# Antibody variants against a Herpetosiphon response regulator receiver protein

The target is a response regulator receiver protein from Herpetosiphon: MRAASMAKSIMIIARTAAIPFIAEELTEHGYFPYCCDSIQLALDTVYQLNPDLILIIDHFIEGFRDPLEIYFYTRQHLNQAVPVIFVSFRHIPETLAQLDLDCFTLLEMEIAMNTIYQLLAD

The starting antibody Fv, numbered sequentially along each chain: VH: EVQLVQSGAEVKKPGSSVKVSCKASGGTSRRYLVSWVRQAPGQGLEWMGVIAAPGSPANYAQKFQGRVTITADESTSTAYMELSSLRSEDTAVYYCARSPSWLVAMNVLYYWGQGTLVTVSS VL: NFMLTQPHSVSESPGKTVTISCTRSSGSIGDFLVQWYQQRPGSAPTTVIIDDSKRPSGVPDRFSGSIDSSSNSASLTISGLKTEDEADYYCQSLGDDVDDWVFGGGTKLTVL

Predicted structure:
């Protein structure tokens, strides 16, 4: 695959030391990673970036409000529903299963990465 | 099977620096996180920082910011922790610990080195 | 910016069951993954529980972990105690920032 302006972009919202590995892995698969270290930065940027997928590595606080802000923003303001993947430090409540997103724990990072590749495959 | 072998015990004077090495062998992943943890005599475990090996920037616990430098050498599969401006309170056993890979259990201290005793005395 | 509080010591007879608690001072214990480490005298720690309740390969099934939201605590339970289980045990959890690893103060288990 050639590196081109048509490469699909992935917004990564994370603060983990593993960000360089995530970005390198995605780049090796032909994607353009864009890293944000906070939900607020992501909210400020997501409309103009118009990513093909959003990967969040974070934990849920107060019933998952902070990660859900970016999820609902994309459903309300972008031209199409952007896939959102959460990788969490804890178990994900089953009630999140009713949302159009995929959740994994940090022990399942390999499955999360493979899900990204499947979701973005044409 | 990953094995971590650390450098030998050191005796240091206050105000000096120590650099402890942690060489990994075995395992198949080239991308993993290495943490440094210390244990003062009769005390509990204390996290110092983490680096994504090889060659990524390290993250440090606030208590050690400015005094600790964690690095890695990809060619030798060795991580290093250097602690400067040593005080008697820095007398401790220093451990390296790592995940199997960033994809499997990036937040888990799964493999532990044997420990390196650093004694700071005048 | 939180603490994990463990009892300083516990003791129990061989064959019996012991539970070691790990209480989080702020934030919900159930919001973060909890690990447990075993450290025998003179040895490096080894990992006995990850992700609240999962055992790494080679750890006997008599070791189990659990979370109790009502007391805001995690527990390590060791059934069928053996003299080889005599060790210090540490819980560990994460803070609000990734890579913010906090250890409990440790619990000395004596098997009498």
């Amino acid at each position: 695959m050639r590196a081109a302006s048509m490469a699909k972009s992935i917004m990564i919202i994370a603060r983990t030391a593993a960000i360089p590995f995530i970005a390198e892995e995605l780049t090796e698969h032909g994607y353009f990673p864009y890293c944000c270290d906070s939900i607020q930065l992501a909210l400020d940027t997501v409309y103009q970036l118009n990513p093909d997928l959003i990967l969040i590595i974070d934990h849920f606080i107060e019933g998952f409000r902070d990660p859900l802000e970016i999820y609902f923003y994309t459903r309300q303001h972008l031209n199409q529903a952007v896939p959102v993947i959460f990788v969490s430090f804890r178990h994900i409540p089953e009630t999140l299963a009713q949302l159009d997103l995929d959740c994994f724990t940090l022990l399942e990072m390999e499955i999360a990465m493979n899900t990204i590749y499947q979701l973005l495959a044409d | 099977e990953v094995q971590l072998v650390q450098s030998g015990a050191e005796v240091k004077k206050p105000g000096s620096s120590v650099k402890v090495s942690c060489k990994a062998s075995g395992g198949t992943s080239r991308r993993y996180l290495v943490s440094w943890v210390r244990q003062a005599p009769g005390q509990g475990l204390e996290w110092m920082g983490v680096i994504a090996a090889p060659g990524s920037p390290a993250n440090y616990a606030q208590k050690f910011q400015g005094r600790v430098t964690i690095t890695a050498d990809e060619s030798t599969s060795t991580a290093y922790m250097e602690l400067s401006s040593l005080r008697s309170e820095d007398t401790a056993v220093y451990y390296c610990a790592r995940s199997p890979s960033w994809l499997v259990a990036m937040n888990v201290l799964y493999y532990w080195g044997q420990g390196t005793l650093v004694t700071v005395s005048s | 910016n939180f603490m994990l509080t463990q009892p300083h010591s516990v003791s129990e007879s061989p064959g019996k069951t012991v539970t070691i608690s790990c209480t989080r001072s702020s934030g919900s214990i159930g919001d973060f993954l909890v690990q447990w480490y075993q450290q025998r005298p003179g040895s490096a720690p080894t990992t006995v529980i990850i992700d609240d309740s999962k055992r790494p390969s080679g750890v006997p099934d008599r070791f189990s972990g659990s979370i109790d939201s009502s007391s805001n605590s995690a527990s390590l339970t060791i059934s069928g105690l053996k003299t080889e289980d005599e060790a210090d045990y540490y819980c560990q959890s994460l803070g609000d920032d990734v890579d913010d690893w906090v250890f409990g103060g440790g619990t000395k288990l004596t098997v009498l």

All structures and binding changes here are computational predictions, not experimental observations.

## 1. What does heavy proline 54 to tryptophan do?

Predicted binding is much weaker, so the starting design remains the reference. In CDR-H2, the proline rests against target Phe21, whereas the tryptophan variant cannot be placed reliably. Its large ring may not fit there.

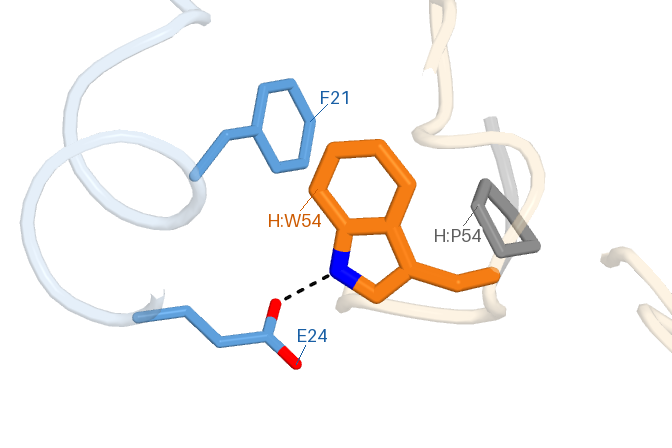
Heavy proline 54 to tryptophan near target Phe21 and Glu24, with the old side chain gray, the new orange and target residues blue. Only one of the repeated predictions is pictured each time, with dashes for its possible hydrogen bonds; a bond that most other predictions lack is treated as absent in the text.

## 2. How does light phenylalanine 32 to histidine fare?

It comes out behind in the prediction and is dropped. The CDR-L1 phenylalanine only grazes target Phe89 and Arg90, and the variant's pose is too uncertain to explain the loss.

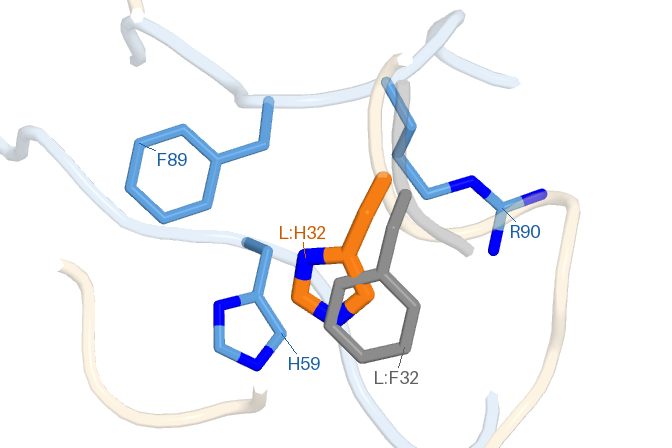
Light phenylalanine 32 to histidine, laid onto the earlier pose, with target His59, Phe89 and Arg90.

## 3. What about heavy proline 54 to isoleucine, light glycine 30 to glutamine and light phenylalanine 32 to glutamine?

This step is a predicted gain and becomes the reference. Heavy Ile54 keeps target Phe21 and adds Pro20, a nonpolar pair that plausibly suits it. Light Gln32 makes a backbone hydrogen bond with target His91, which light Gln30 brushes. Elsewhere, heavy Asn59 bonds to the backbone of target Arg15. No single edit can take the credit.

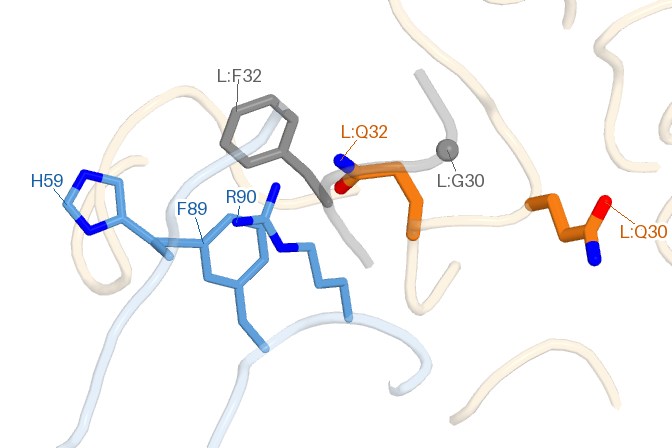
Light phenylalanine 32 to glutamine and glycine 30 to glutamine, with target His59, Phe89 and Arg90.

## 4. What follows from heavy leucine 103 to arginine?

The edit is predicted to strengthen binding and is carried forward. In CDR-H3, leucine lies against target Met109 and Glu110. Arginine gives up Met109, keeps the packing and backbone hydrogen bond with Glu110, and adds a salt bridge to target Glu25. A long, positive side chain probably suits these acidic surroundings. Light Asp96 also gains a salt bridge, to target Arg90.

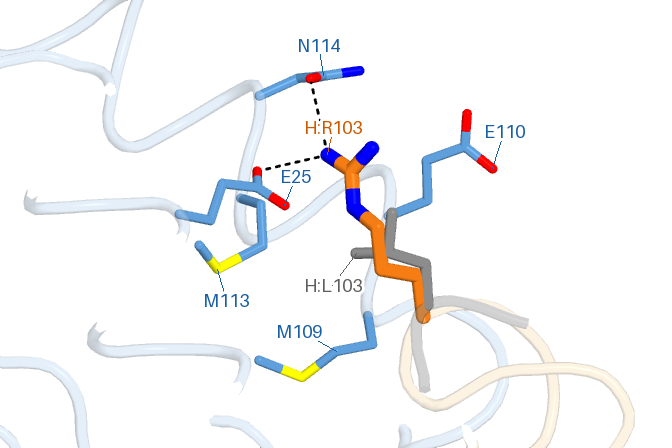
Heavy leucine 103 to arginine, with target Glu25, Met109, Glu110, Met113 and Asn114.

## 5. How do heavy isoleucine 54 to proline, heavy arginine 103 to leucine and light valine 98 to proline combine?

They bring a large predicted loss, and the reference stands. Heavy Pro54 still meets target Phe21, but heavy Leu103 cannot form the salt bridge to target Glu25. Light Val98 nestles among target Thr16, Phe89 and Leu106, while proline merely skims Arg15. Lost charge pairing and lost packing may both contribute.

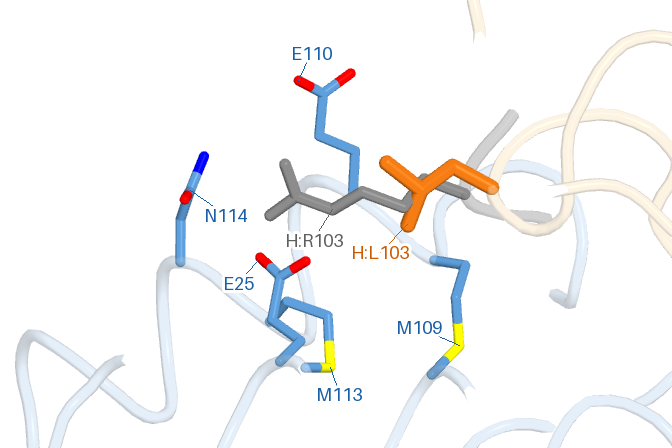
Heavy arginine 103 to leucine, with target Glu25, Met109, Glu110, Met113 and Asn114.

## 6. Does heavy isoleucine 54 to valine matter?

Predicted binding is weaker, so isoleucine stays. Both residues touch target Phe21, but valine is one carbon smaller and may cover the ring less fully.

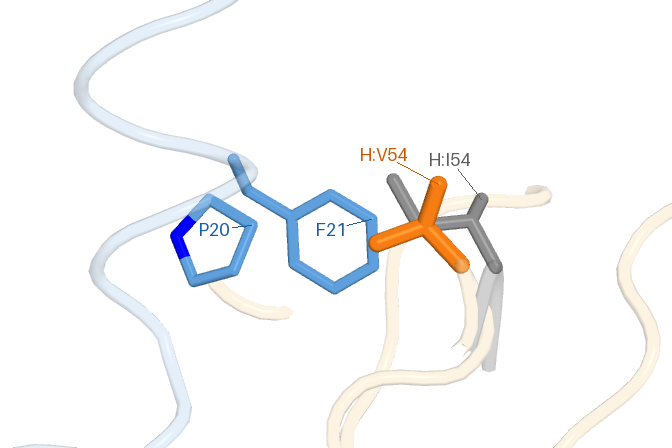
Heavy isoleucine 54 to valine, with target Pro20 and Phe21.

## 7. What comes of light isoleucine 50 to methionine, leucine 94 to tryptophan and aspartate 96 to threonine?

Predicted binding is about the same, and the reference is kept. In the framework, light Met50 preserves the contact with target Leu107. In CDR-L3, Trp94 reaches target Leu106 as well as Phe89, while light Thr96 trades the salt bridge with target Arg90 for a backbone hydrogen bond with Phe60. Gains and losses may cancel.

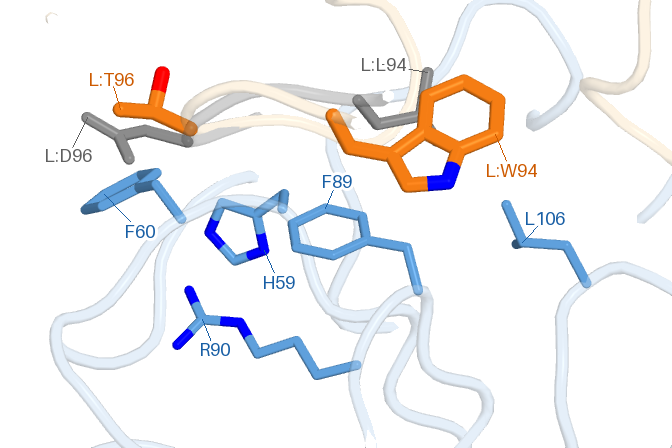
Light aspartate 96 to threonine and leucine 94 to tryptophan, with target His59, Phe60, Phe89, Arg90 and Leu106.

## 8. And light glycine 95 to aspartate, aspartate 97 to histidine and valine 98 to tryptophan?

This CDR-L3 set is computed to be unfavorable and is left out. Light Asp95 loses glycine's backbone hydrogen bond with target Arg90, and light His97 loses the salt bridge to target Arg15. Despite its size, light Trp98 retains target Thr16 and Phe89 but not Leu106. Any of these could matter.

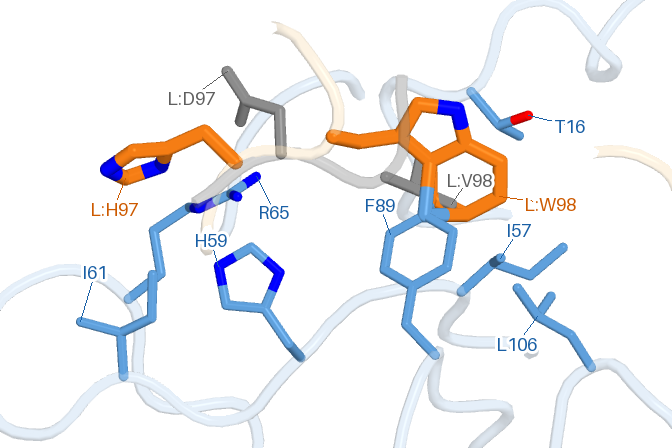
Light valine 98 to tryptophan and aspartate 97 to histidine, with target Thr16, Ile57, His59, Ile61, Arg65, Phe89 and Leu106.

## 9. What happens with heavy serine 56 to leucine, light aspartate 51 to phenylalanine and light aspartate 52 to asparagine?

The variant comes out behind in the prediction and is set aside. Heavy Leu56 still only grazes target Pro20, and light Phe51 meets target Leu107 as aspartate does. Light Asn52 loses the hydrogen bond to target His91, so CDR-L2 may be giving up a polar anchor for little return.

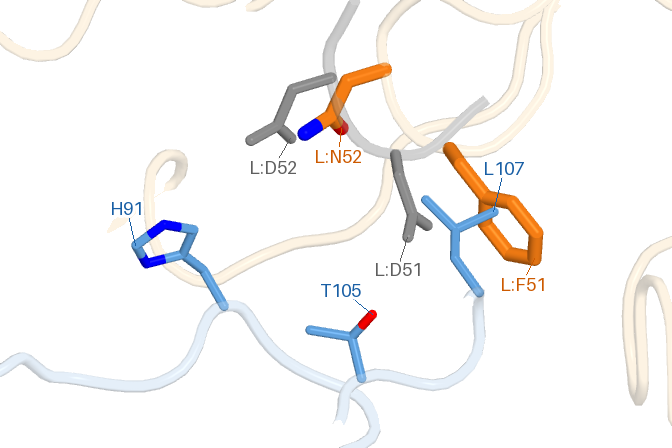
Light aspartate 51 to phenylalanine and aspartate 52 to asparagine, with target His91, Thr105 and Leu107.

## 10. What is the effect of light aspartate 100 to threonine?

It is predicted to weaken binding, so aspartate remains. Neither residue holds steadily to the target, and direct contacts do not explain the result. Light Asp31, Leu33 and Ile50 lose target contacts, which suggests an indirect effect, perhaps through the shape of CDR-L3.

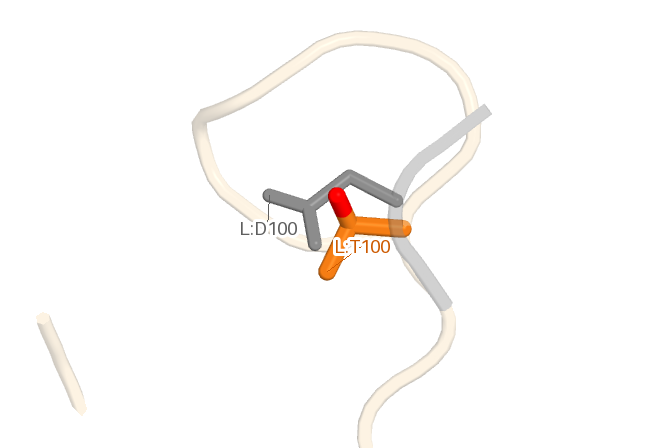
Light aspartate 100 to threonine, with no target residue close enough to draw.

## 11. How do heavy leucine 33 to lysine, light aspartate 31 to threonine and light aspartate 99 to threonine fare?

Predicted binding is far weaker, and none is kept. In the reference, heavy Leu33 covers target Ala17 and Ala18, light Asp31 pairs backbones with target His91, and light Asp99 bonds to the backbone of target Ala17. The variant has no dependable pose, though burying lysine's charge against the alanines could be costly.

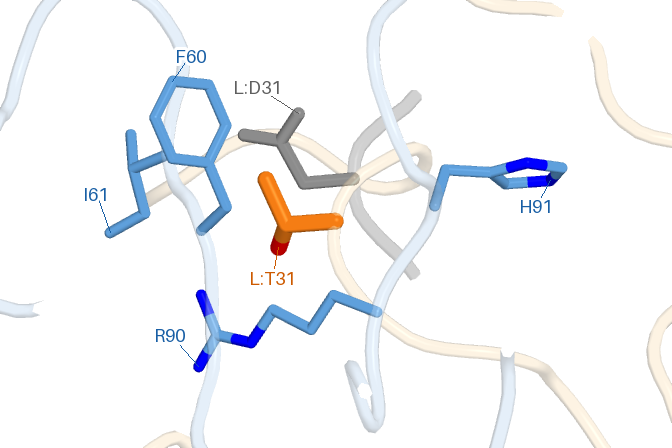
Light aspartate 31 to threonine, laid onto the earlier pose, with target Phe60, Ile61, Arg90 and His91.

## 12. What about heavy isoleucine 54 to leucine, heavy arginine 103 to leucine and light glutamine 32 to asparagine?

A large predicted loss leaves the reference unchanged. Heavy Leu54 touches target Pro20 as well as Phe21, and light Asn32, like glutamine, makes only glancing contact. Heavy Leu103 again lacks the salt bridge to target Glu25. Step 4 makes that a likely contributor, even though heavy Arg31 now pairs with this glutamate.

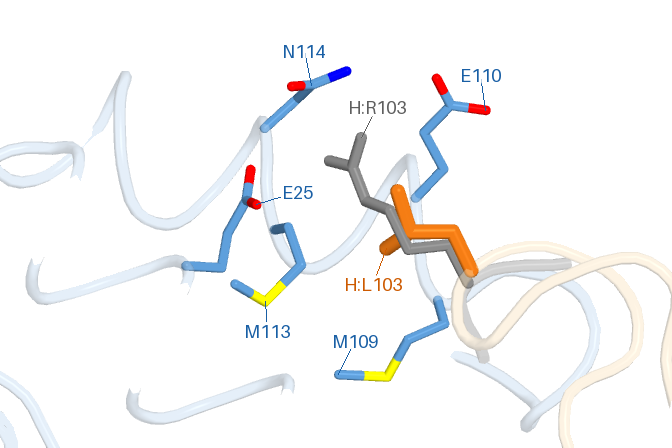
Heavy arginine 103 to leucine, with target Glu25, Met109, Glu110, Met113 and Asn114.

## 13. What do heavy tyrosine 32 to arginine, isoleucine 54 to tryptophan and asparagine 107 to arginine do?

They come out far behind in the prediction and are dropped. In the reference, heavy Tyr32 brushes target Phe21, heavy Ile54 presses on it, and heavy Asn107 meets target Leu106. The variant cannot be positioned with confidence. Tryptophan is a suspect, given step 1, but the arginines may contribute.

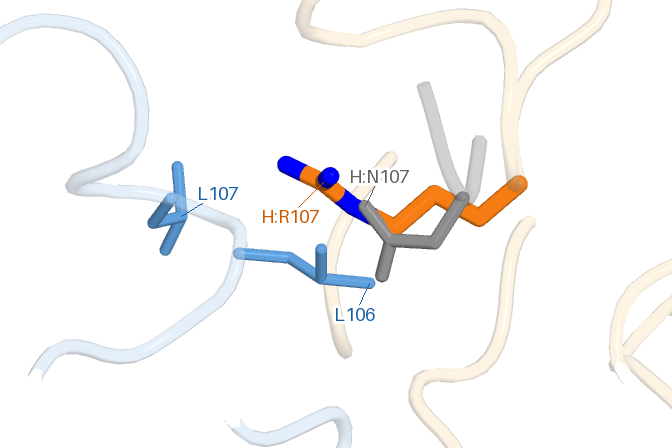
Heavy asparagine 107 to arginine, with target Leu106 and Leu107.

## 14. How does heavy leucine 33 to methionine compare?

It is computed to be strongly unfavorable, so CDR-H1 keeps leucine. Methionine retains target Ala17 and Ala18 and adds Phe21, yet light-chain contacts with target Arg90, Thr105 and Leu107 are lost. The longer side chain may shift how the whole antibody sits.

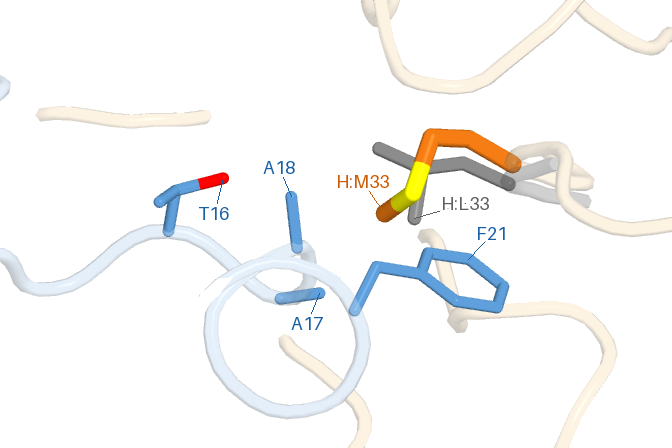
Heavy leucine 33 to methionine, with target Thr16, Ala17, Ala18 and Phe21.

## 15. What does light glutamine 32 to leucine change?

Predicted binding is stronger, and this variant becomes the reference. Glutamine by now only skims target His91, whereas leucine makes a backbone hydrogen bond with it and lies along target Arg90. Its nonpolar side chain may fit against the arginine's carbon stem and steady the loop. Shape probably matters too, since the original phenylalanine hardly engages that residue.

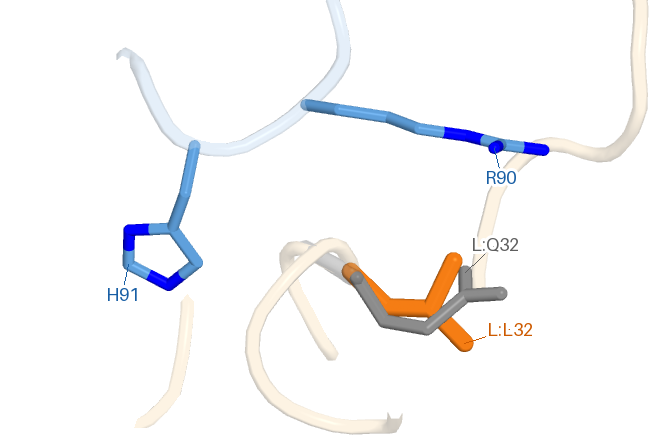
Light glutamine 32 to leucine, with target Arg90 and His91.

## 16. What follows from light aspartate 99 to lysine?

The predicted loss is large, and aspartate stays. From CDR-L3, it hydrogen bonds to target Thr16 and the backbone of Ala17. Lysine forfeits those bonds and brings a positive charge close to target Arg15, which probably repels it.

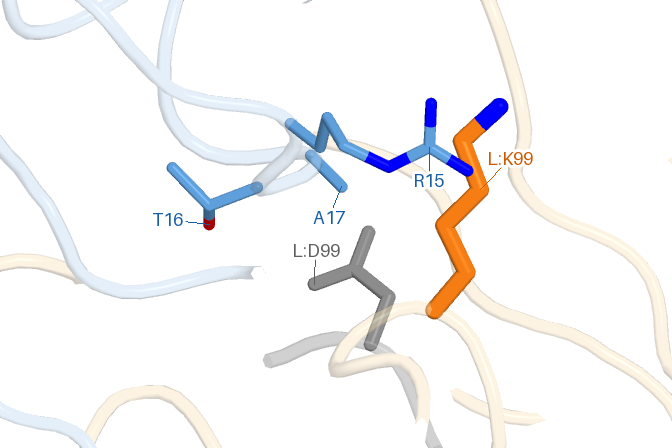
Light aspartate 99 to lysine, with target Arg15, Thr16 and Ala17.

## Which design leads overall?

The design from step 15 leads, far ahead of the start in the prediction: VH: EVQLVQSGAEVKKPGSSVKVSCKASGGTSRRYLVSWVRQAPGQGLEWMGVIAAIGSPANYAQKFQGRVTITADESTSTAYMELSSLRSEDTAVYYCARSPSWRVAMNVLYYWGQGTLVTVSS VL: NFMLTQPHSVSESPGKTVTISCTRSSGSIQDLLVQWYQQRPGSAPTTVIIDDSKRPSGVPDRFSGSIDSSSNSASLTISGLKTEDEADYYCQSLGDDVDDWVFGGGTKLTVL

It carries heavy proline 54 to isoleucine, heavy leucine 103 to arginine, light glycine 30 to glutamine and light phenylalanine 32 to leucine. Its interface is modelled with confidence.

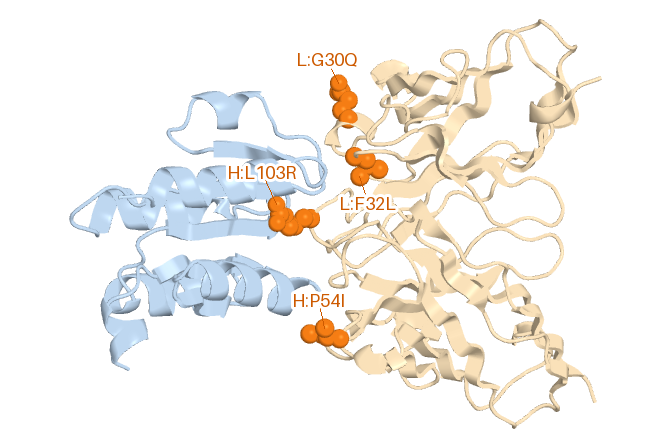
The final complex, with the target pale blue, the binder pale orange and side chains that differ from the start as orange spheres.

## What does this target want from a binder?

The predictions favor a nonpolar core with matched charges around it. Heavy Trp102 covers the target's helical patch around Phe21, Ile22, Met109 and Met113. Nearby, they favor isoleucine at heavy 54, leucine at heavy 33 and arginine at heavy 103, facing target Glu25.

On the light chain, they favor leucine at 32 against target Arg90, and aspartate at 99 and 100. Valine at light 98 and aspartate at light 52 and 97 also look useful, though that evidence comes from combined edits.

The predictions argue against tryptophan or valine at heavy 54, methionine at heavy 33, histidine at light 32 and a positive charge beside target Arg15.